Nanobody design against a Halomonas class I SAM-dependent methyltransferase

Target sequence: MNHGTYYERSKQLDLYPHLRESVERLTGELPRTAIDMGCGAGRNALFLVERGYRVHAFDHHPLAIERLQEAGKAHLGSSLFTSQARFDEFEYPPASLITACMSLFFCHPDVFTTVWHRLTQSLSSGGMFCGHFMGPDDTWAQDESRHLTIHTPATLSTLFADDYHVITLQEQSRAGMTLMGKNKHWHTYSAILQKR

Starting nanobody, numbered sequentially like the target: QVQLVESGGGLVQAGGSLRLSCAASGSSLRFYIVGWYRQAPGKQRDFLAVITTDGSTKYADSVKGRFTISRDNAKNTAYLQMNSLKVEDTAVYYCAAQFPFDFGVIYWGQGTQVTVSS

Predicted structure:
């Protein structure tokens, strides 16, 4: 296994690159209000705060919220708002930008349509969504006990058709690994969408 | 975001002991799963030990009973205590950290050489 490959993957995942493009496409009249769905390490939320956004970040893991609150302490209550919540528990405020980096496919299939509708309704006309969806060839997609929401190009096309203009839809199918040394095949779609 | 620097490597005689340190900066290490790995020339990087955020530990069979992973949150540092060292333990040792909620992002140190002589 190539030593340089591990370094390059870690470095490349520091910031979700579609987030930067989505911000650049939101010039002009829309308010700078964002939702970070499944904020994890908080890197996307903090990036947006530094770009002048009021950010509503949530994750169901309490340590993720605690870390984000420590890292963004100076912004809490003014430009950074955190919640410990599941996707279907969160109250979606109006936003011009929604990001879901490596998170939304953890939404249980039974509630995904409701969550998708609510985030779509919260997003302003001309607003941007950027995030990942999981494909059927992902190692985790084949484990029904995980209750992941899995998409194909056809189901993504249907999901986006009524409300979004698709700016980018990039498929990735690649080998990866976890810290425990387990091999995992990643199959994801990375999307940039603009709300009609 | 977190940066890791290993130290404490060096030359040691077989049967001896060595303690490796993994100093973190840029973020508090208490939020991360921390692991130790090693890589000998021409070989794959091998898992050795991991400590979770709640303090649970797991070890590779080849080092169980000889190696101990720990952390010290006040010093923002993780450790690998290596006892009863063997020549086959000779390798570059790496510290790694992963946020348990941020899949696919693993932060690696630059490594520290451990050489065990007979």
């Amino acid at each position: 296994m190539n030593h340089g490959t591990y370094y390059e993957r870690s470095k490349q995942l520091d910031l979700y690159p579609h987030l930067r493009e989505s911000v650049e496409r939101l010039t002009g009249e829309l308010p700078r209000t964002a939702i970070d769905m499944g904020c994890g390490a908080g890197r996307n939320a903090l990036f947006l705060v530094e770009r002048g956004y009021r950010v509503h970040a949530f994750d169901h893991h309490p340590l993720a919220i605690e870390r984000l609150q420590e890292a963004g302490k100076a912004h809490l209550g003014s430009s950074l708002f955190t919640s410990q919540a599941r996707f279907d528990e969160f109250e979606y405020p109006p936003a011009s930008l929604i990001t879901a980096c490596m998170s939304l496919f953890f939404c249980h299939p039974d509630v995904f349509t409701t969550v998708w509708h609510r985030l779509t309704q919260s997003l302003s006309s001309g607003g941007m969504f950027c995030g990942h969806f999981m494909g059927p060839d992902d190692t985790w997609a084949q484990d029904e006990s995980r209750h992941l929401t899995i998409h194909t190009p056809a189901t993504l096309s249907t999901l986006f058709a009524d409300d979004y203009h698709v700016i980018t839809l990039q498929e990735q199918s690649r080998a990866g690994m976890t810290l425990m040394g387990k091999n995992k095949h990643w199959h994801t779609y990375s999307a940039i969408l603009q709300k009609r | 975001q977190v940066q890791l620097v290993e130290s404490g490597g060096g030359l040691v005689q077989a049967g001896g002991s060595l303690r490796l340190s993994c100093a973190a900066s840029g973020s508090s290490l208490r939020f991360y799963i921390v692991g130790w790995y090693r890589q000998a020339p021409g070989k794959q990087r091998d898992f050795l030990a991991v400590i979770t955020t709640d303090g649970s530990t797991k070890y590779a069979d080849s080092v169980k009973g000889r190696f101990t992973i720990s952390r010290d949150n006040a010093k923002n540092t993780a450790y690998l205590q290596m006892n009863s060292l063997k020549v086959e333990d000779t390798a570059v040792y790496y510290c790694a950290a992963q946020f348990p909620f941020d899949f696919g992002v693993i932060y690696w140190g630059q490594g520290t050489q451990v050489t065990v002589s007979s």

All structures and effects on binding here are computed predictions, not measurements.

The first step mutates the binder's phenylalanine 99 to tyrosine in CDR3, where it lies against target Gly40, Ala41 and Arg67. The binder is predicted to lose affinity relative to the starting design, which remains the baseline. No reliable bound arrangement emerges, so the cause is unclear.

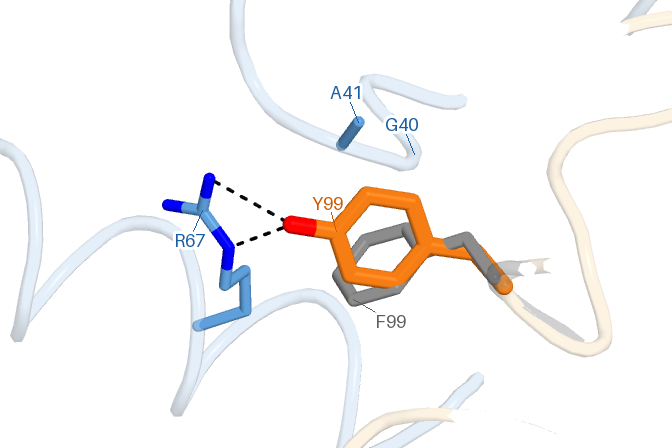
Phenylalanine 99 to tyrosine near target Gly40, Ala41 and Arg67, with the old side chain gray, the new one orange and the target's residues blue. Throughout, dashed lines are the polar contacts of just the one model drawn; the text goes by what most predictions agree on, which may be fewer bonds.

In CDR1, phenylalanine 31 to tyrosine alters a ring resting on target Glu66, Arg67 and Glu70. Binding probably persists unchanged, and the baseline stays. Tyr31 also reaches target Leu63 and hydrogen bonds to Glu70, a bond that may only repay the cost of taking both groups out of water.

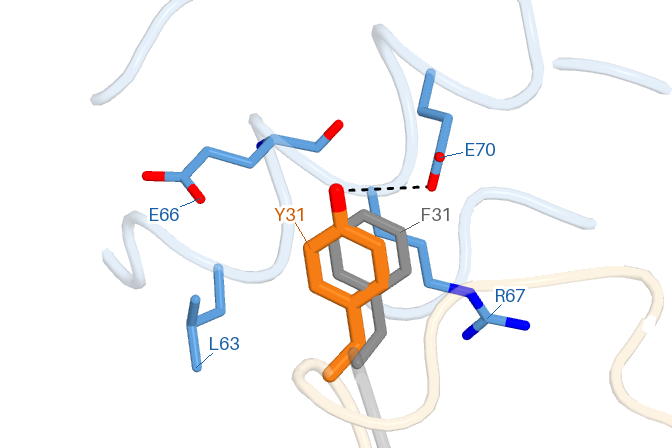
Phenylalanine 31 to tyrosine, with target Leu63, Glu66, Arg67 and Glu70.

Next door, arginine 30 to asparagine replaces the binder's salt-bridge partner for target Glu66. Set against the baseline, this variant is a weaker predicted binder and is dropped. Its placement is uncertain, but short, neutral asparagine cannot form that charge pair, which may explain the loss.

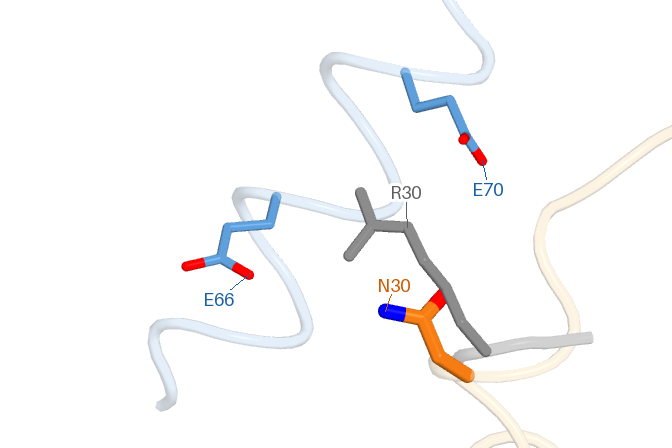
Arginine 30 to asparagine, with target Glu66 and Glu70.

Tyrosine 107 to leucine changes a CDR3 residue that only grazes target Arg43. The predicted verdict is an equivalent binder, so the baseline stands. Leu107 meets target Tyr7, and the binder's Trp108 and Gln110 pick up target Glu8 and Gly4, apparently to no net benefit.

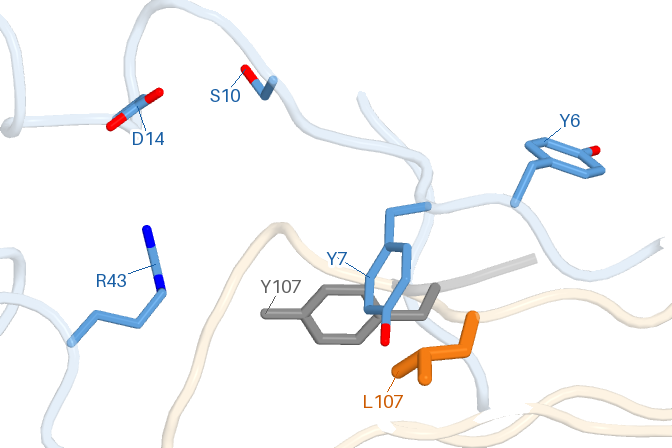
Tyrosine 107 to leucine, with target Tyr7, Ser10 and Arg43.

The next step combines phenylalanine 31 to tyrosine with glycine 104 to tryptophan and isoleucine 106 to tryptophan in CDR3. Phe31 has its earlier contacts, Gly104 skims target Arg9, Leu13 and Trp186, and Ile106 touches target Leu179 and hydrogen bonds through its backbone to Ser10. The binder is expected to gain affinity, and this becomes the baseline. Tyr31 again bonds to target Glu70, Trp104 covers Met102, and Trp106 lies on Thr178 and Leu179 without the Ser10 bond. Since Tyr31 alone was neutral, the tryptophans may help by burying nonpolar surface, though neither is tested separately.

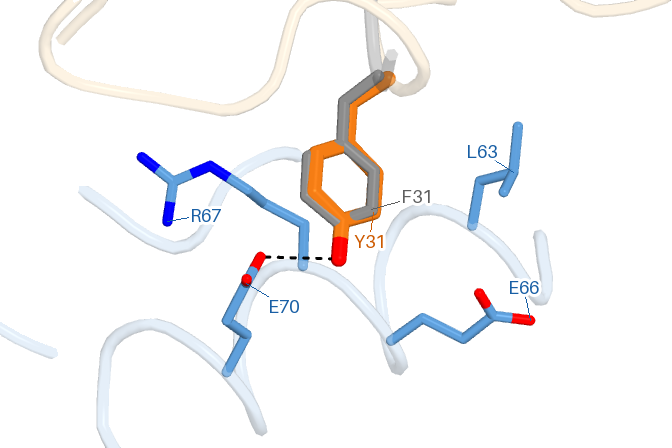
Phenylalanine 31 to tyrosine, with target Leu63, Glu66, Arg67 and Glu70.

In CDR2, valine 50 to tyrosine enlarges a side chain touching target Met180. Binding probably improves, and the mutation joins the baseline. Tyr50 settles on target Leu179, while the binder's Tyr37 moves from Leu179 to Met177, which Trp108 also reaches. The ring plausibly allows fuller coverage of this hydrophobic stretch.

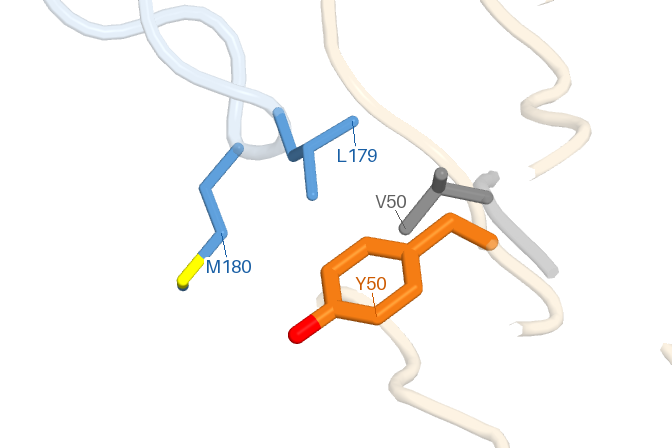
Valine 50 to tyrosine, with target Leu179 and Met180.

Phenylalanine 99 to isoleucine replaces a ring that now contacts target Gly40, Ala41, Ala64 and Arg67. The variant is predicted to bind more weakly than the baseline and is discarded. Ile99 keeps only Ala41 and Arg67, and the binder shifts on the target, suggesting that a branched chain fits here less well than a flat ring.

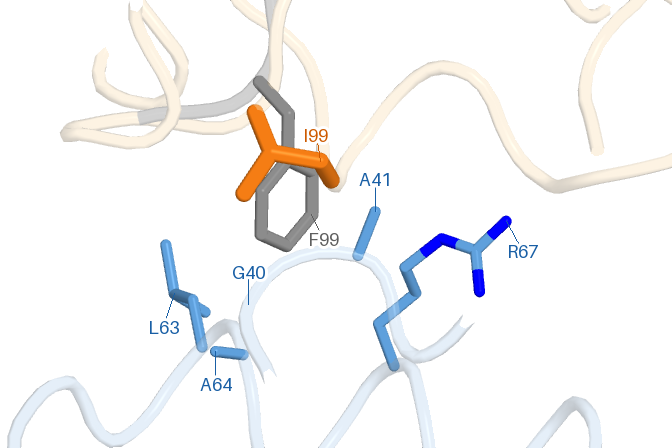
Phenylalanine 99 to isoleucine, with target Gly40, Ala41, Ala64 and Arg67.

Tryptophan 104 to proline takes the binder's indole away from target Met102, Phe106 and Trp186. The computed verdict is an impaired binder, and Trp104 stays. Pro104 only brushes target Met102 and Arg174, and the binder changes position. Lost hydrophobic contact and proline's constraint on the loop could both contribute.

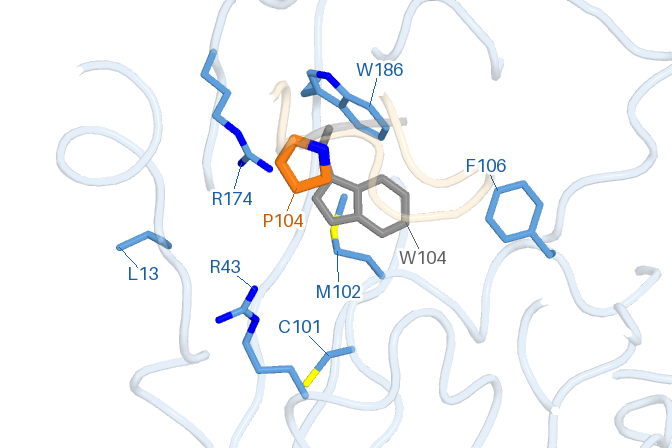
Tryptophan 104 to proline, with target Met102, Phe106, Arg174 and Trp186.

Serine 27 to leucine in CDR1, tyrosine 50 to asparagine and phenylalanine 103 to tyrosine in CDR3 come together. Ser27 grazes target Arg67, Tyr50 rests on Leu179, and Phe103 sits among Phe106, Trp140 and Trp186. The binder is predicted to lose much affinity, and the baseline is kept. No dependable complex is modelled. Added polarity at two hydrophobic sites is a possible cause, but blame cannot be apportioned.

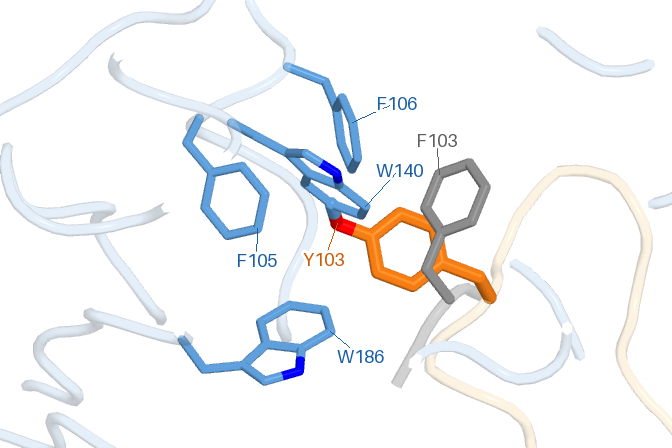
Phenylalanine 103 to tyrosine, with target Phe106, Trp140 and Trp186.

Phenylalanine 99 to tyrosine is tried on the current baseline, where the ring contacts target Gly40, Ala41, Ala64 and Arg67. Binding probably improves, and Tyr99 is carried forward. It keeps Ala41 and hydrogen bonds to Arg67, while the binder's Phe101 gains Gly40 and Ala41. The same mutation was unfavorable at first, so the intervening mutations may position the loop to accommodate it.

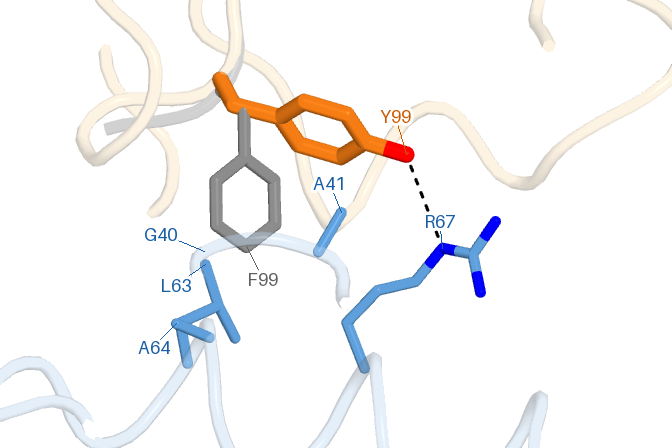
Phenylalanine 99 to tyrosine, with target Gly40, Ala41, Ala64 and Arg67.

A CDR3 step joins tyrosine 99 to phenylalanine, proline 100 to asparagine and phenylalanine 103 to leucine. Tyr99 holds target Ala41 and Arg67, Pro100 skims His61 and Leu63, and Phe103 meets Phe106, Trp140 and Trp186. This variant is a far weaker predicted binder than the baseline and is set aside. Phe99 loses the Arg67 hydrogen bond, Asn100 forms one with target His61, and Leu103 retains only Trp140. Any of these changes could contribute.

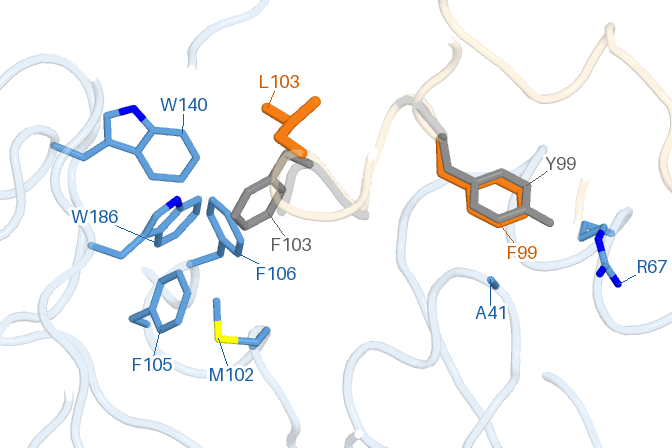
Phenylalanine 103 to leucine and tyrosine 99 to phenylalanine, with target Ala41, Arg67, Phe106, Trp140 and Trp186.

Proline 100 to leucine enlarges the residue at the edge of target His61 and Leu63. The prediction is an impaired binder, leaving the baseline in place. Leu100 presses on both, but the binder moves and its Tyr31 loses packing with target Leu63 and Glu70. The extra bulk seems to displace useful contacts.

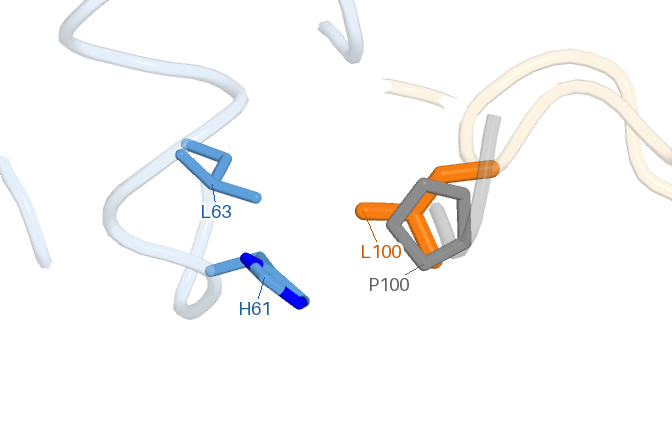
Proline 100 to leucine, with target His61 and Leu63.

Proline 100 to alanine puts a smaller residue at the same lightly touching position. Affinity is expected to match the baseline, which keeps Pro100. Ala100 likewise only grazes target His61 and Leu63, so small size may matter more than proline's rigidity.

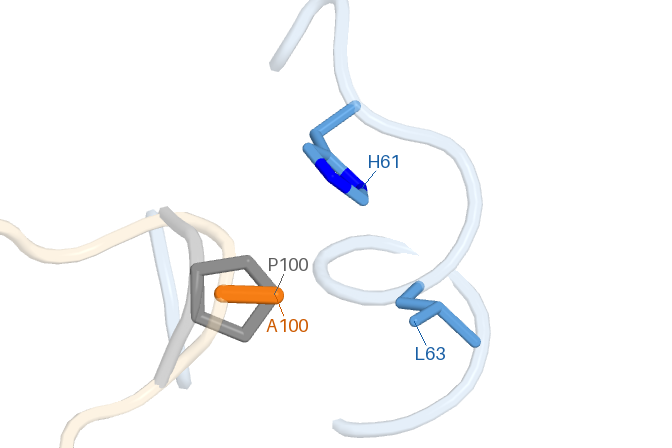
Proline 100 to alanine, with target His61 and Leu63.

Tyrosine 99 to leucine, phenylalanine 103 to tyrosine and tryptophan 104 to valine alter the binder's contacts with, respectively, target Ala41 and Arg67; Phe106, Trp140 and Trp186; and Met102 and Trp186. Binding probably deteriorates, and none is retained. Tyr103 preserves its aromatic neighbors, but Leu99 touches only Arg67, without a hydrogen bond, and Val104 only Trp186. The smaller side chains are plausible causes, though not isolated.

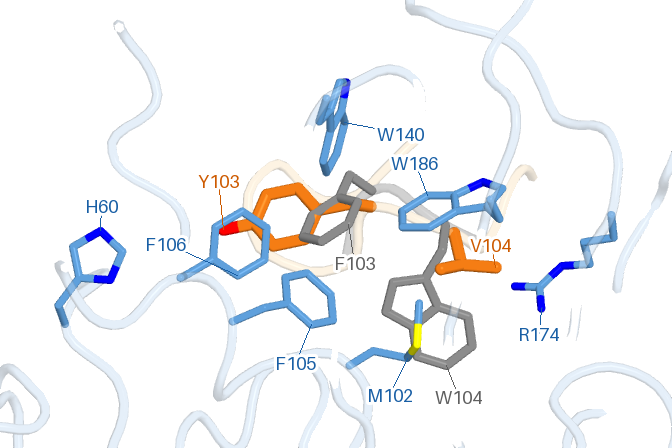
Phenylalanine 103 to tyrosine and tryptophan 104 to valine, with target Met102, Phe106, Trp140 and Trp186.

Another CDR3 step combines tyrosine 99 to phenylalanine, phenylalanine 101 to tyrosine and tryptophan 106 to tyrosine. Tyr99 holds target Ala41 and Arg67, Phe101 spans Gly40, Ala41, His61, Leu63 and Ala64, and Trp106 covers Met177 through Leu179. The variant is predicted to be a much weaker binder than the baseline and is dropped. Phe99 packs more widely but loses its hydrogen bond, and Tyr101 keeps only His61. Tyr106 gives up Met177 while hydrogen bonding to target Ser10 and Leu179. Those bonds apparently cannot offset the combined losses.

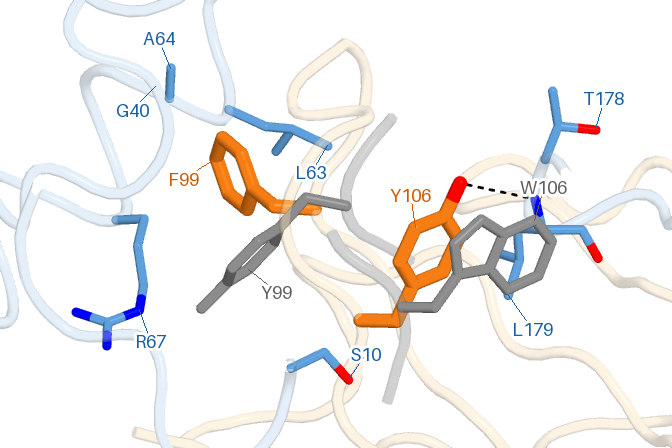
Tryptophan 106 to tyrosine and tyrosine 99 to phenylalanine, with target Ser10, Arg67, Thr178 and Leu179.

Proline 100 to asparagine is tested alone, again beside target His61 and Leu63. The predicted verdict is a severely impaired binder, so Pro100 stays. Asn100 touches and hydrogen bonds to His61, and the contacts do not explain the loss. A polar amide may be costly to bury here, or may disturb the loop.

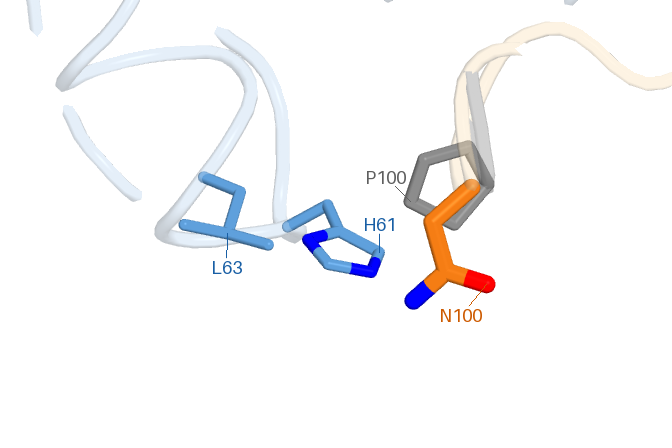
Proline 100 to asparagine, with target His61 and Leu63.

Tyrosine 107 to leucine is tried with the binder's ring now skimming target Lys11 and Asp14. A large loss of affinity is predicted, and the baseline holds. Leu107 grazes target Glu8, while the binder's Tyr31 and Thr53 lose target Leu63, and its Tyr94 loses His3. Since this mutation was neutral earlier, Tyr107 may indirectly support the remodelled CDR3.

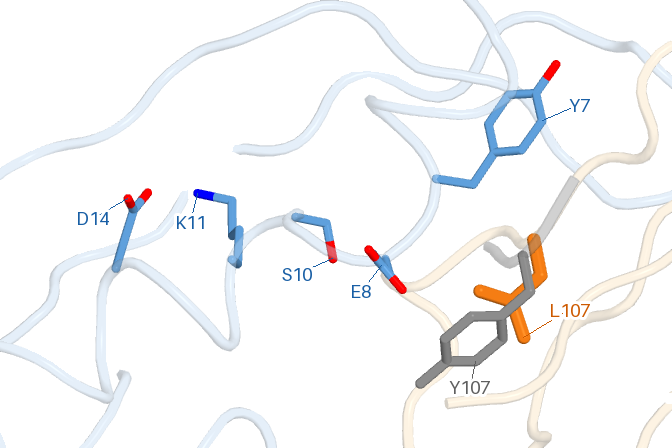
Tyrosine 107 to leucine, with target Glu8, Lys11 and Asp14.

The best design carries Tyr31, Tyr50, Tyr99, Trp104 and Trp106. It has a confidently modelled interface and is predicted to bind far better than the start.

Final sequence: QVQLVESGGGLVQAGGSLRLSCAASGSSLRYYIVGWYRQAPGKQRDFLAYITTDGSTKYADSVKGRFTISRDNAKNTAYLQMNSLKVEDTAVYYCAAQYPFDFWVWYWGQGTQVTVSS

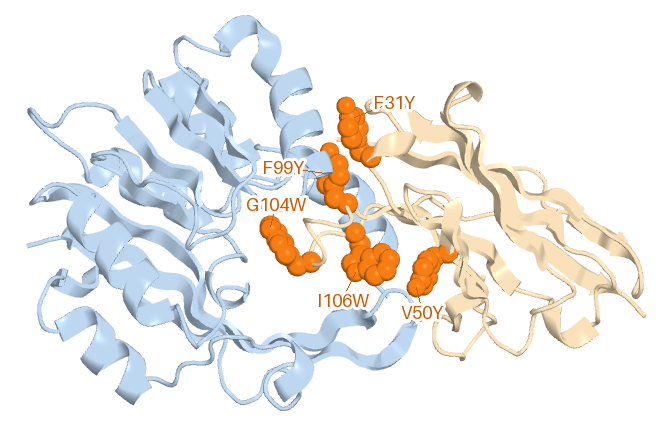
The final complex, with the target pale blue, the binder pale orange and the side chains that differ from the start as orange spheres.

The predictions favor aromatic side chains over this target's hydrophobic patches. Binder Phe103 and Trp104 cover target Met102, Phe106, Trp140 and Trp186. Binder Tyr50 and Trp106, with framework Tyr37, Phe47 and Trp108, cover target Met177 through Met180, while Phe101 fills the area around Ala41 and His61. Along the target helix from Leu63 to Glu70, the predictions favor binder Arg30 opposite Glu66, a ring of either kind at 31 and, once the other mutations are present, Tyr99 bonded to Arg67.

They favor proline or alanine at binder position 100 and retaining Tyr107, although both positions touch the target only lightly. They disfavor asparagine at 30 or 100, leucine at 100, and smaller aliphatic residues at 99 or 104. An extra hydrogen bond does not by itself ensure a predicted gain, and a mutation's effect can change with the baseline.